Mutational analysis of a minibinder against a nitrite reductase subunit

The target was the small subunit of nitrite reductase (NADH) from Actinomycetes.

Target sequence: MSTPTPTPTPTLPLPASPDRLWVAACDSDRLTRERGVAVLLPDGSQAAVFRTHDDVLYAVGNIDPFSGAAVISRGIVGDRAGEPTVASPMLKQVFSLRSGRCLDEPDTGLATYAVRLREGVIDVSTRPDEAAT

Starting binder sequence: SEEEEEFIEMAVNLLGGFMSPEKRKRLKKFLKEIVEKIGVDRLFELLKDFFNKYPLEENSDDIYEKFYNFVRERVQ

The two are predicted to dock like this:
Amino acid sequence: MSTPTPTPTPTLPLPASPDRLWVAACDSDRLTRERGVAVLLPDGSQAAVFRTHDDVLYAVGNIDPFSGAAVISRGIVGDRAGEPTVASPMLKQVFSLRSGRCLDEPDTGLATYAVRLREGVIDVSTRPDEAAT
Amino acid sequence: SEEEEEFIEMAVNLLGGFMSPEKRKRLKKFLKEIVEKIGVDRLFELLKDFFNKYPLEENSDDIYEKFYNFVRERVQ
Repeated sequence: MSTPTPTPTPTLPLPASPDRLWVAACDSDRLTRERGVAVLLPDGSQAAVFRTHDDVLYAVGNIDPFSGAAVISRGIVGDRAGEPTVASPMLKQVFSLRSGRCLDEPDTGLATYAVRLREGVIDVSTRPDEAAT
Repeated sequence: SEEEEEFIEMAVNLLGGFMSPEKRKRLKKFLKEIVEKIGVDRLFELLKDFFNKYPLEENSDDIYEKFYNFVRERVQ
């Protein structure tokens, strides 16, 4: 039941706003394990939020960069050697849920977003994490 | 063919993640008919266009009807 931000990944603070802005994606009870939900962000972009089998939450961009389709939230959650993944449902490229990178085409990837559990609600940051190049 | 069946299964899962088994069966039948009519490549492009027109969350329970109408408007 604890769902700390996963990770050895670095904390990725967003711009200097004293509070990050958050959007409610859904009640935690509605997002079942291995499933995703799409969230429309205020700037018109889309995020996909997932819960993995071990109850960890991740958020990535919803647009599949290979097809151009807004379908990542409908992707297939999996695992590759302990790395949580989502596969595009149309073209089957596999992305890390931690980093957003495509595992087999590393120059391409999804944005990642901070996610939190707040009083039974899953929130997603309105702005993506900055990519580490 | 095997590739067509894999594509149809992908499309069923893409469109029908929350659907009852009965609705998934109807969706699969519809997709088979469309593939026979226009081929996999055209259906792939229709799926892309469909999801870009209808962002996913508002489509969850009504997505079948929206997809059906979307296809009928574009396929005779």

No experiments underlie the structures or binding outcomes below; all are computed predictions.

The first mutant combined Leu15 to Ile, Phe18 to Gln and Ser60 to Asp in the binder, and it raised predicted binding. Phe18, in a loop, had packed on target Arg35, which the glutamine only grazed. Leu15 lost a marginal contact with target Arg74, and position 60 made no steady contact in either form. These contacts did not explain the gain, but all three mutations were carried forward as the new parent.

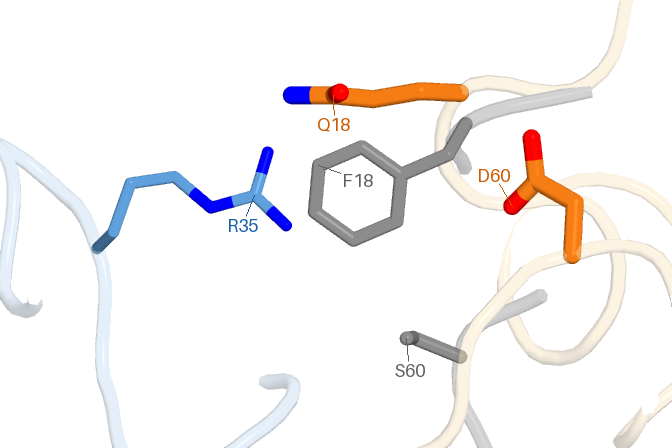
Phe18 to Gln and Ser60 to Asp with target Arg35, the old binder laid onto the new pose (old side chains gray, new ones orange, target residues blue). Here and below, any dashes link polar atoms that lie close in one sampled model; the text follows the consensus of the predictions, so the two can differ.

Phe44 to Leu, Lys48 to Leu and Tyr54 to Asp, all in helix 3, were assessed together, and the prediction was a large loss. Phe44 had packed on target Met90 and Leu91, and Lys48 on target Gly68 and Ala69, while Tyr54 had no steady contact. The mutant could not be placed reliably on the target, so the damage could not be traced to one mutation. The parent was kept.

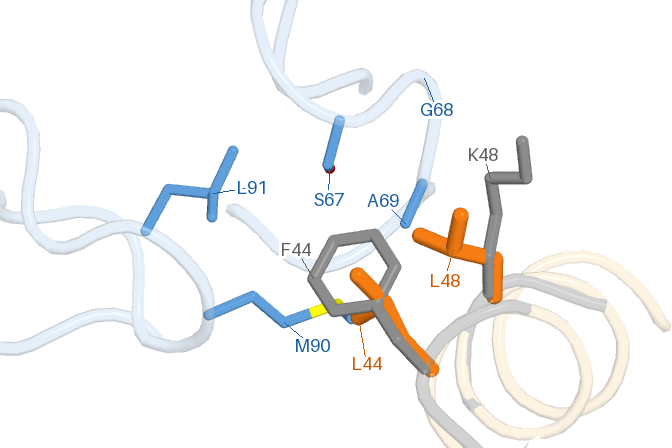
Lys48 to Leu and Phe44 to Leu, laid onto the parent's pose, with target Ser67, Gly68, Ala69, Met90 and Leu91.

With Pro55 to Tyr, predicted binding improved relative to the parent. The loop proline had packed on target Gln46, whereas tyrosine reached both Gln46 and Ala70, and binder Lys48 gained a hydrogen bond to the backbone of target Ser67. The larger ring probably covered surface that proline left open. Tyr55 was retained.

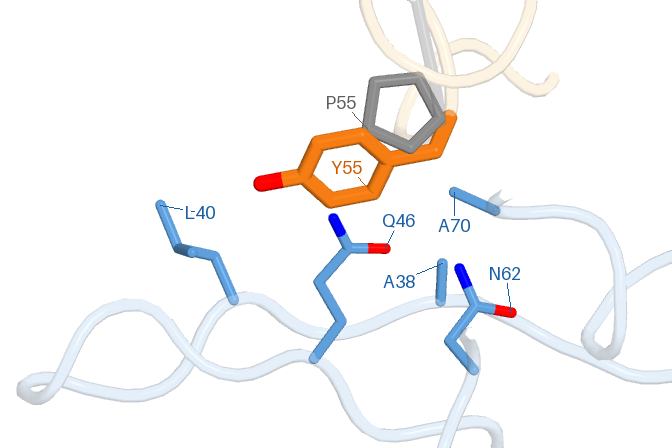
Pro55 to Tyr with target Ala38, Leu40, Gln46, Asn62 and Ala70.

Next, Glu58 to Gln and Tyr68 to Lys together raised modelled binding. The loop glutamine kept the packing on target Val37 and added a hydrogen bond to target Arg30, although the backbone of binder Glu57 lost its bond to target Arg74. Position 68, in helix 4, made no steady contact before or after. The new bond may have helped, but neither mutation was tested alone, and both joined the parent.

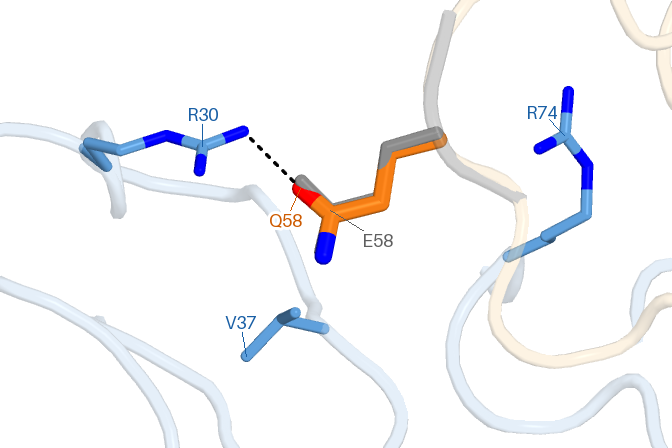
Glu58 to Gln with target Arg30, Val37 and Arg74.

For Phe51 to Tyr, the computed verdict was a loss. The ring, in helix 3, still packed on target Val71 and Arg74, but binder Leu14 lost contact with Val71 and the Ile15 backbone lost a hydrogen bond to Arg74. The added hydroxyl may have crowded this shared patch and displaced helix 1. Phe51 stayed.

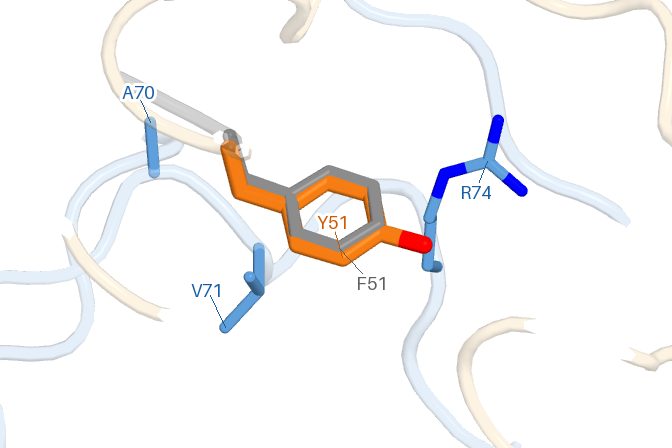
Phe51 to Tyr with target Ala70, Val71 and Arg74.

With Lys48 to Pro, predicted binding deteriorated sharply. Packing shifted from target Gly68 and Ala69 to Ala69 and Met90, and binder Asp60 lost a salt bridge that it made with target Arg74 in the parent. Proline lacks the backbone NH that a helix needs, so it probably distorted helix 3. It was discarded.

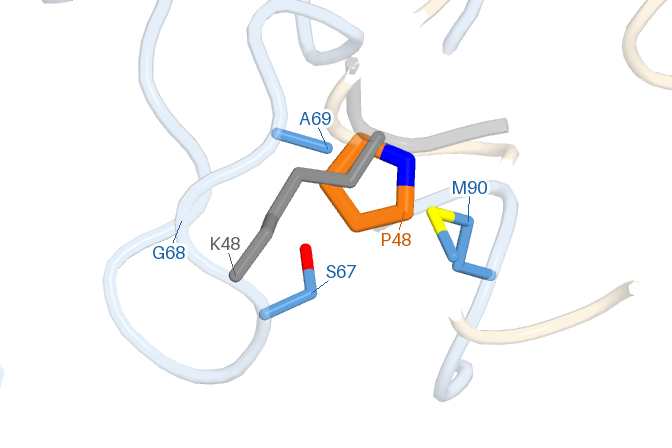
Lys48 to Pro with target Ser67, Gly68, Ala69 and Met90.

The loop mutations Gln18 to Asp and Glu57 to Asp lowered expected binding. Gln18 packed on target Arg35 in the current parent, but the shorter aspartate scarcely reached it, despite their opposite charges. Position 57 went from a marginal contact with target Arg74 to a backbone hydrogen bond, while binder Ile15 and Asp60 lost their bonds to that arginine. The exchange was apparently unfavorable, and neither mutation was kept.

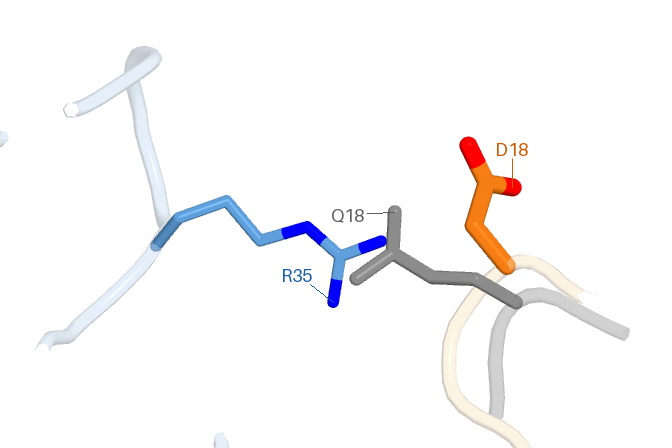
Gln18 to Asp with target Arg35.

Leu14 to Tyr was paired with Phe51 to Arg, and the prediction was a heavy loss, with no dependable bound structure. Leu14, in helix 1, had packed on target Val71, Arg74, Pro89 and Met90 and bonded to Arg74 through its backbone. Phe51 had shared Val71 and Arg74. Either a bulky ring at 14 or a positive charge beside the target arginine could have disrupted this patch. The parent stood.

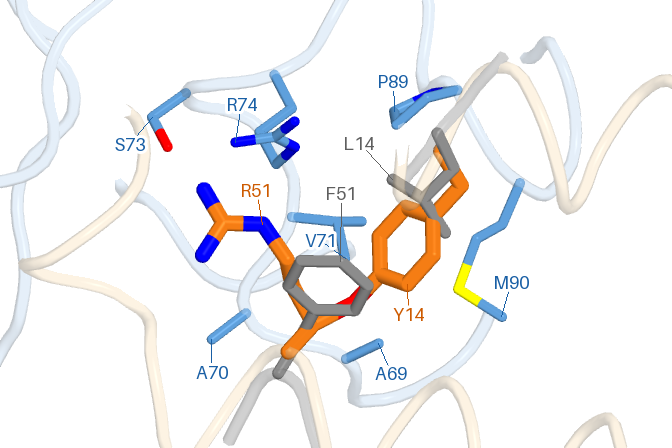
Leu14 to Tyr and Phe51 to Arg, laid onto the parent's pose, with target Ala69, Ala70, Val71, Ser73, Arg74, Pro89 and Met90.

With Leu14 to Val, modelled binding fell below that of the parent. Valine kept the backbone bond to target Arg74 but packed only on Pro89, giving up side-chain contact with Val71, Arg74 and Met90. It was probably too short to span the site, and leucine was retained.

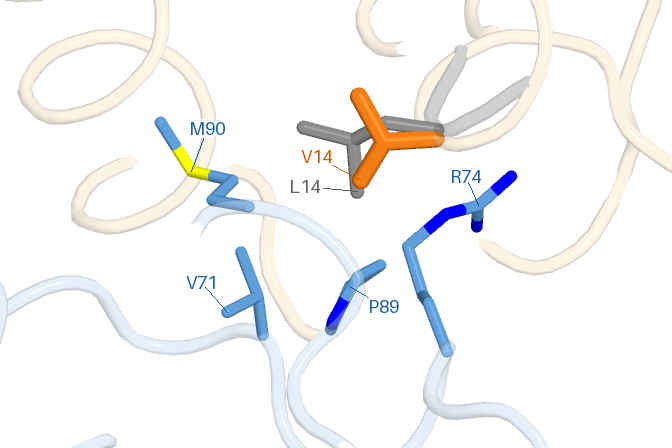
Leu14 to Val with target Val71, Arg74, Pro89 and Met90.

Together, Ile15 to Val, Phe51 to Tyr and Glu57 to Ala lowered predicted binding. The backbone bond to target Arg74 vanished at position 15 and appeared at 57, while Tyr51 kept the contacts of phenylalanine. Binder Leu14 lost both its packing on target Val71 and its bond to Arg74, and Gln18 left target Arg35. Helix 1 had also loosened with Tyr51 alone, so the other mutations evidently offered no rescue. None was adopted.

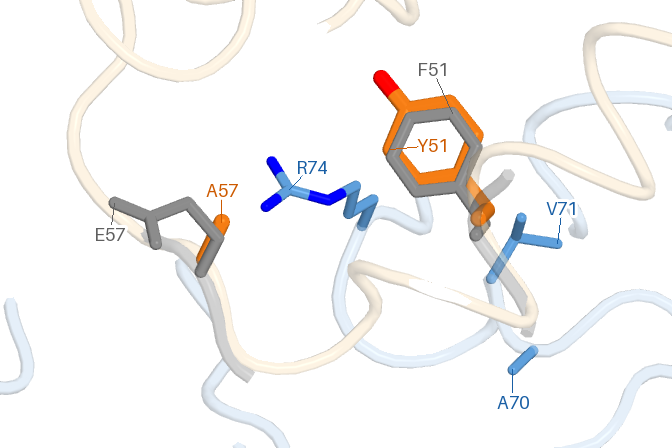
Phe51 to Tyr and Glu57 to Ala with target Ala70, Val71 and Arg74.

Phe44 to Tyr was assessed alone, and the computed result was a loss. Both rings packed on target Met90 and Leu91, so the contacts gave no explanation. A hydroxyl may be costly to bury against these nonpolar side chains. Phe44 stayed.

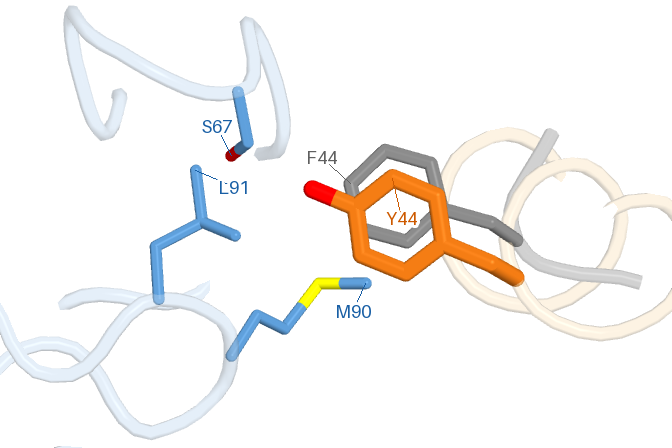
Phe44 to Tyr with target Ser67, Met90 and Leu91.

With Ile15 to Thr, Phe51 to Leu and Tyr55 to Gly, expected binding deteriorated greatly, and the binder's placement became uncertain. The mutant removed the rings that had covered target Val71 and Arg74 (Phe51) and Gln46 and Ala70 (Tyr55), and it altered a residue whose backbone had bonded to Arg74. Lost packing was a plausible cause, though the effects could not be separated. The parent was unchanged.

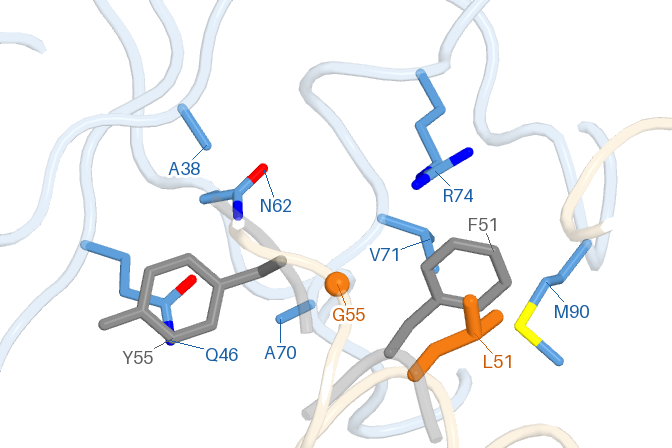
Tyr55 to Gly and Phe51 to Leu with target Ala38, Gln46, Asn62, Ala70, Val71, Arg74 and Met90.

On its own, Tyr55 to Ser lowered predicted binding. Serine still packed on target Ala70 and replaced the packing on Gln46 with a hydrogen bond. Binder Leu56 gained contact with target Leu40, but Ile15 lost its backbone bond to target Arg74. A small polar group apparently could not substitute for the broad ring, and tyrosine was kept.

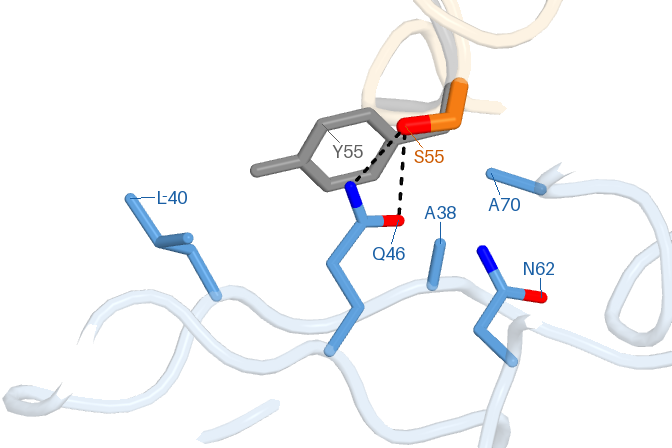
Tyr55 to Ser with target Ala38, Leu40, Gln46, Asn62 and Ala70.

For Leu14 to Met with Tyr55 to His, the modelled verdict was a large loss. Methionine packed on target Pro89 and Met90 but no longer engaged Val71 or Arg74, and histidine kept target Gln46 but not Ala70. The bond from binder Ile15 to Arg74 also disappeared. Both positions covered less of the target, so either could have contributed, and the pair was dropped.

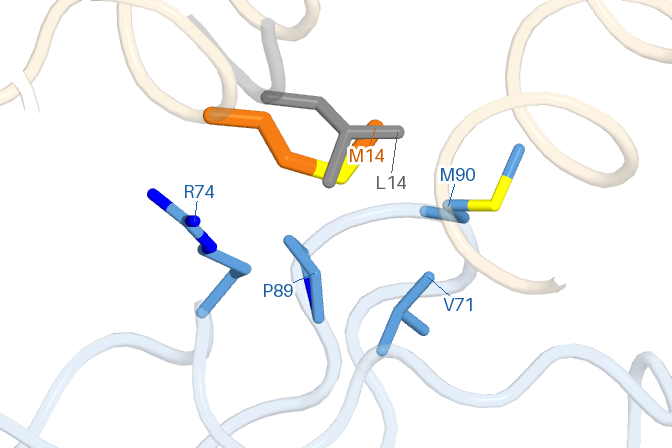
Leu14 to Met with target Val71, Arg74, Pro89 and Met90.

With Ile63 to Leu, predicted binding improved over the parent. This helix 4 position made only glancing contact with target Arg74 in both forms, leaving the gain unexplained at the interface. Leucine generally favors helices more than isoleucine does and may have steadied the binder. It was carried forward.

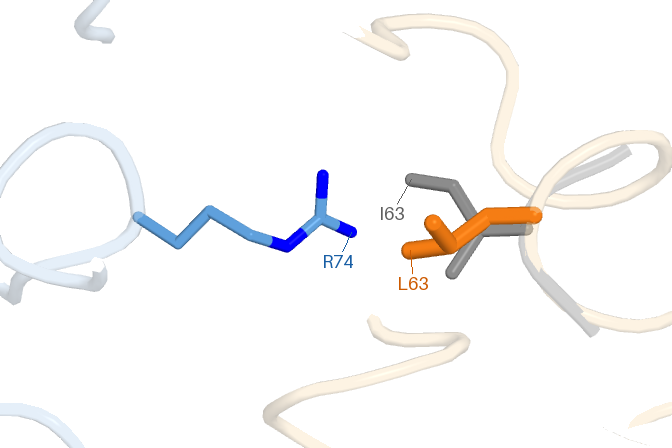
Ile63 to Leu with target Arg74.

The combination of Phe44 to Val, Phe51 to Leu and Leu63 to Phe lowered computed binding severely. Val44 lost target Leu91 and only brushed Met90, and Leu51 kept target Val71 but lost Arg74. Binder Leu14 lost its packing on Val71 and Met90 and its bond to Arg74. New packing by Phe63 on Arg74 and by Lys48 on Met90 apparently did not offset the removal of two central rings. The mutant was set aside.

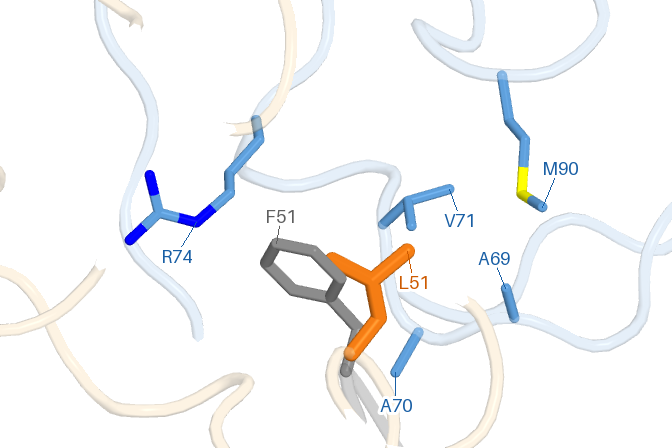
Phe51 to Leu with target Ala69, Ala70, Val71, Arg74 and Met90.

Tyr55 to Ile was assessed next, and the prediction was a large loss. Isoleucine packed on target Gln46 but not Ala70, and binder Gln18, Leu56 and Gln58 lost their packing on target Arg35, Val39 and Val37, respectively. The branched side chain may have shifted the loop away from the target strand, suggesting that shape mattered more here than hydrophobicity. Tyr55 remained.

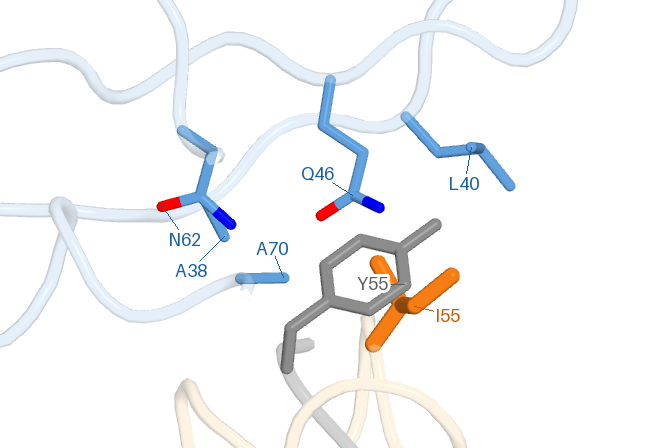
Tyr55 to Ile with target Ala38, Leu40, Gln46, Asn62 and Ala70.

With Ile8 to Val, Gly17 to Gln and Arg26 to Glu, modelled binding improved. Positions 8 and 26, in helices 1 and 2, made no steady target contact in either form. Nor had the loop glycine, but Gln17 packed on target Arg74 and hydrogen-bonded to its backbone. This was a plausible source of the gain, although it was not isolated. All three mutations entered the parent.

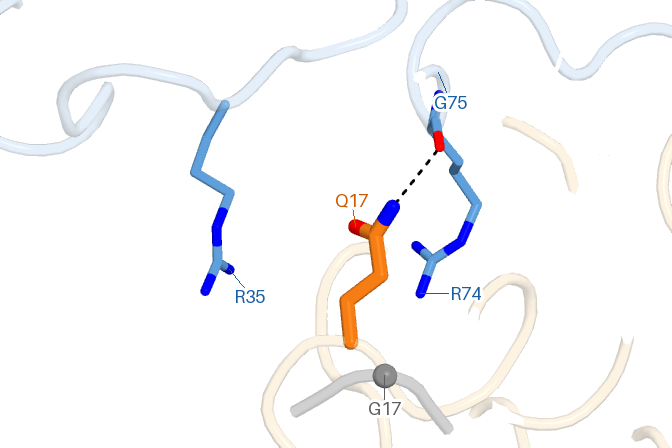
Gly17 to Gln with target Arg35, Arg74 and Gly75.

Leu14 to Ile lowered predicted binding. Isoleucine kept the backbone bond to target Arg74 and the packing on Arg74, Pro89 and Met90, but it missed Val71. Binder Gln17 gained packing and a hydrogen bond with target Arg35, while Phe44 lost target Ser67 and Leu47 lost Met90. As with valine, branching close to the backbone seemed to suit the site poorly, and Leu14 was kept.

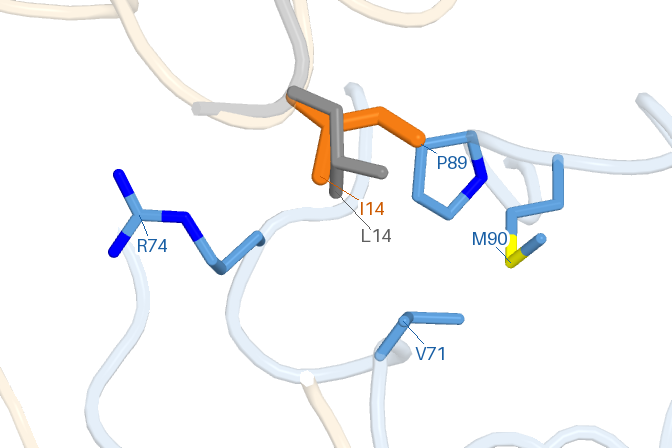
Leu14 to Ile with target Val71, Arg74, Pro89 and Met90.

The best design overall was therefore the parent that had most recently acquired Val8, Gln17 and Glu26. It also carried Ile15, Gln18, Tyr55, Gln58, Asp60, Leu63 and Lys68. Its interface was modelled with confidence, and its predicted binding was far better than that of the starting binder.

Final binder sequence: SEEEEEFVEMAVNLIGQQMSPEKRKELKKFLKEIVEKIGVDRLFELLKDFFNKYYLEQNDDDLYEKFKNFVRERVQ

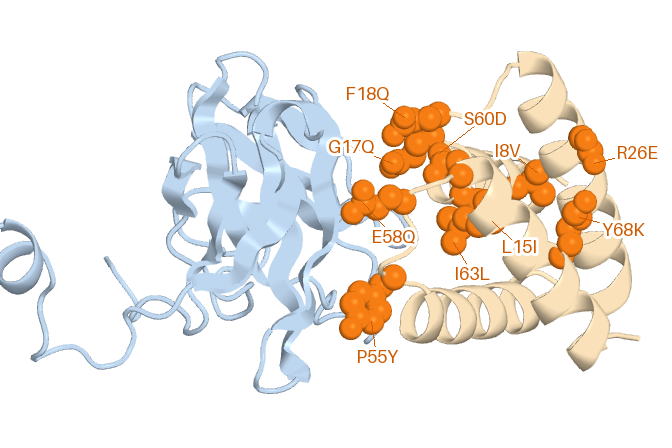
The final complex, with the target pale blue, the binder pale orange and side chains that differ from the start as orange spheres.

Overall, the predictions favored close nonpolar packing on target Val71, Pro89, Met90 and Leu91. Leucine was preferred at binder position 14 and phenylalanine at 44 and 51, supported by Met10 and Leu47. Tyrosine was preferred at 55, across target Gln46 and Ala70, while binder Leu56 and Gln58 covered the target strand from Val37 to Leu40. Around this core, the favored design engaged target Arg74 through the backbones of Leu14 and Ile15, a glutamine at 17 and an aspartate at 60, and binder Lys48 and Asn52 bonded to the backbone of target Ser67, Gly68 and Ala70. The predictions argued against valine or isoleucine at 14, a ring hydroxyl at 44 or 51, proline at 48, and small or branched residues at 55. Every combination that removed the ring at 44 or 51 was also strongly disfavored.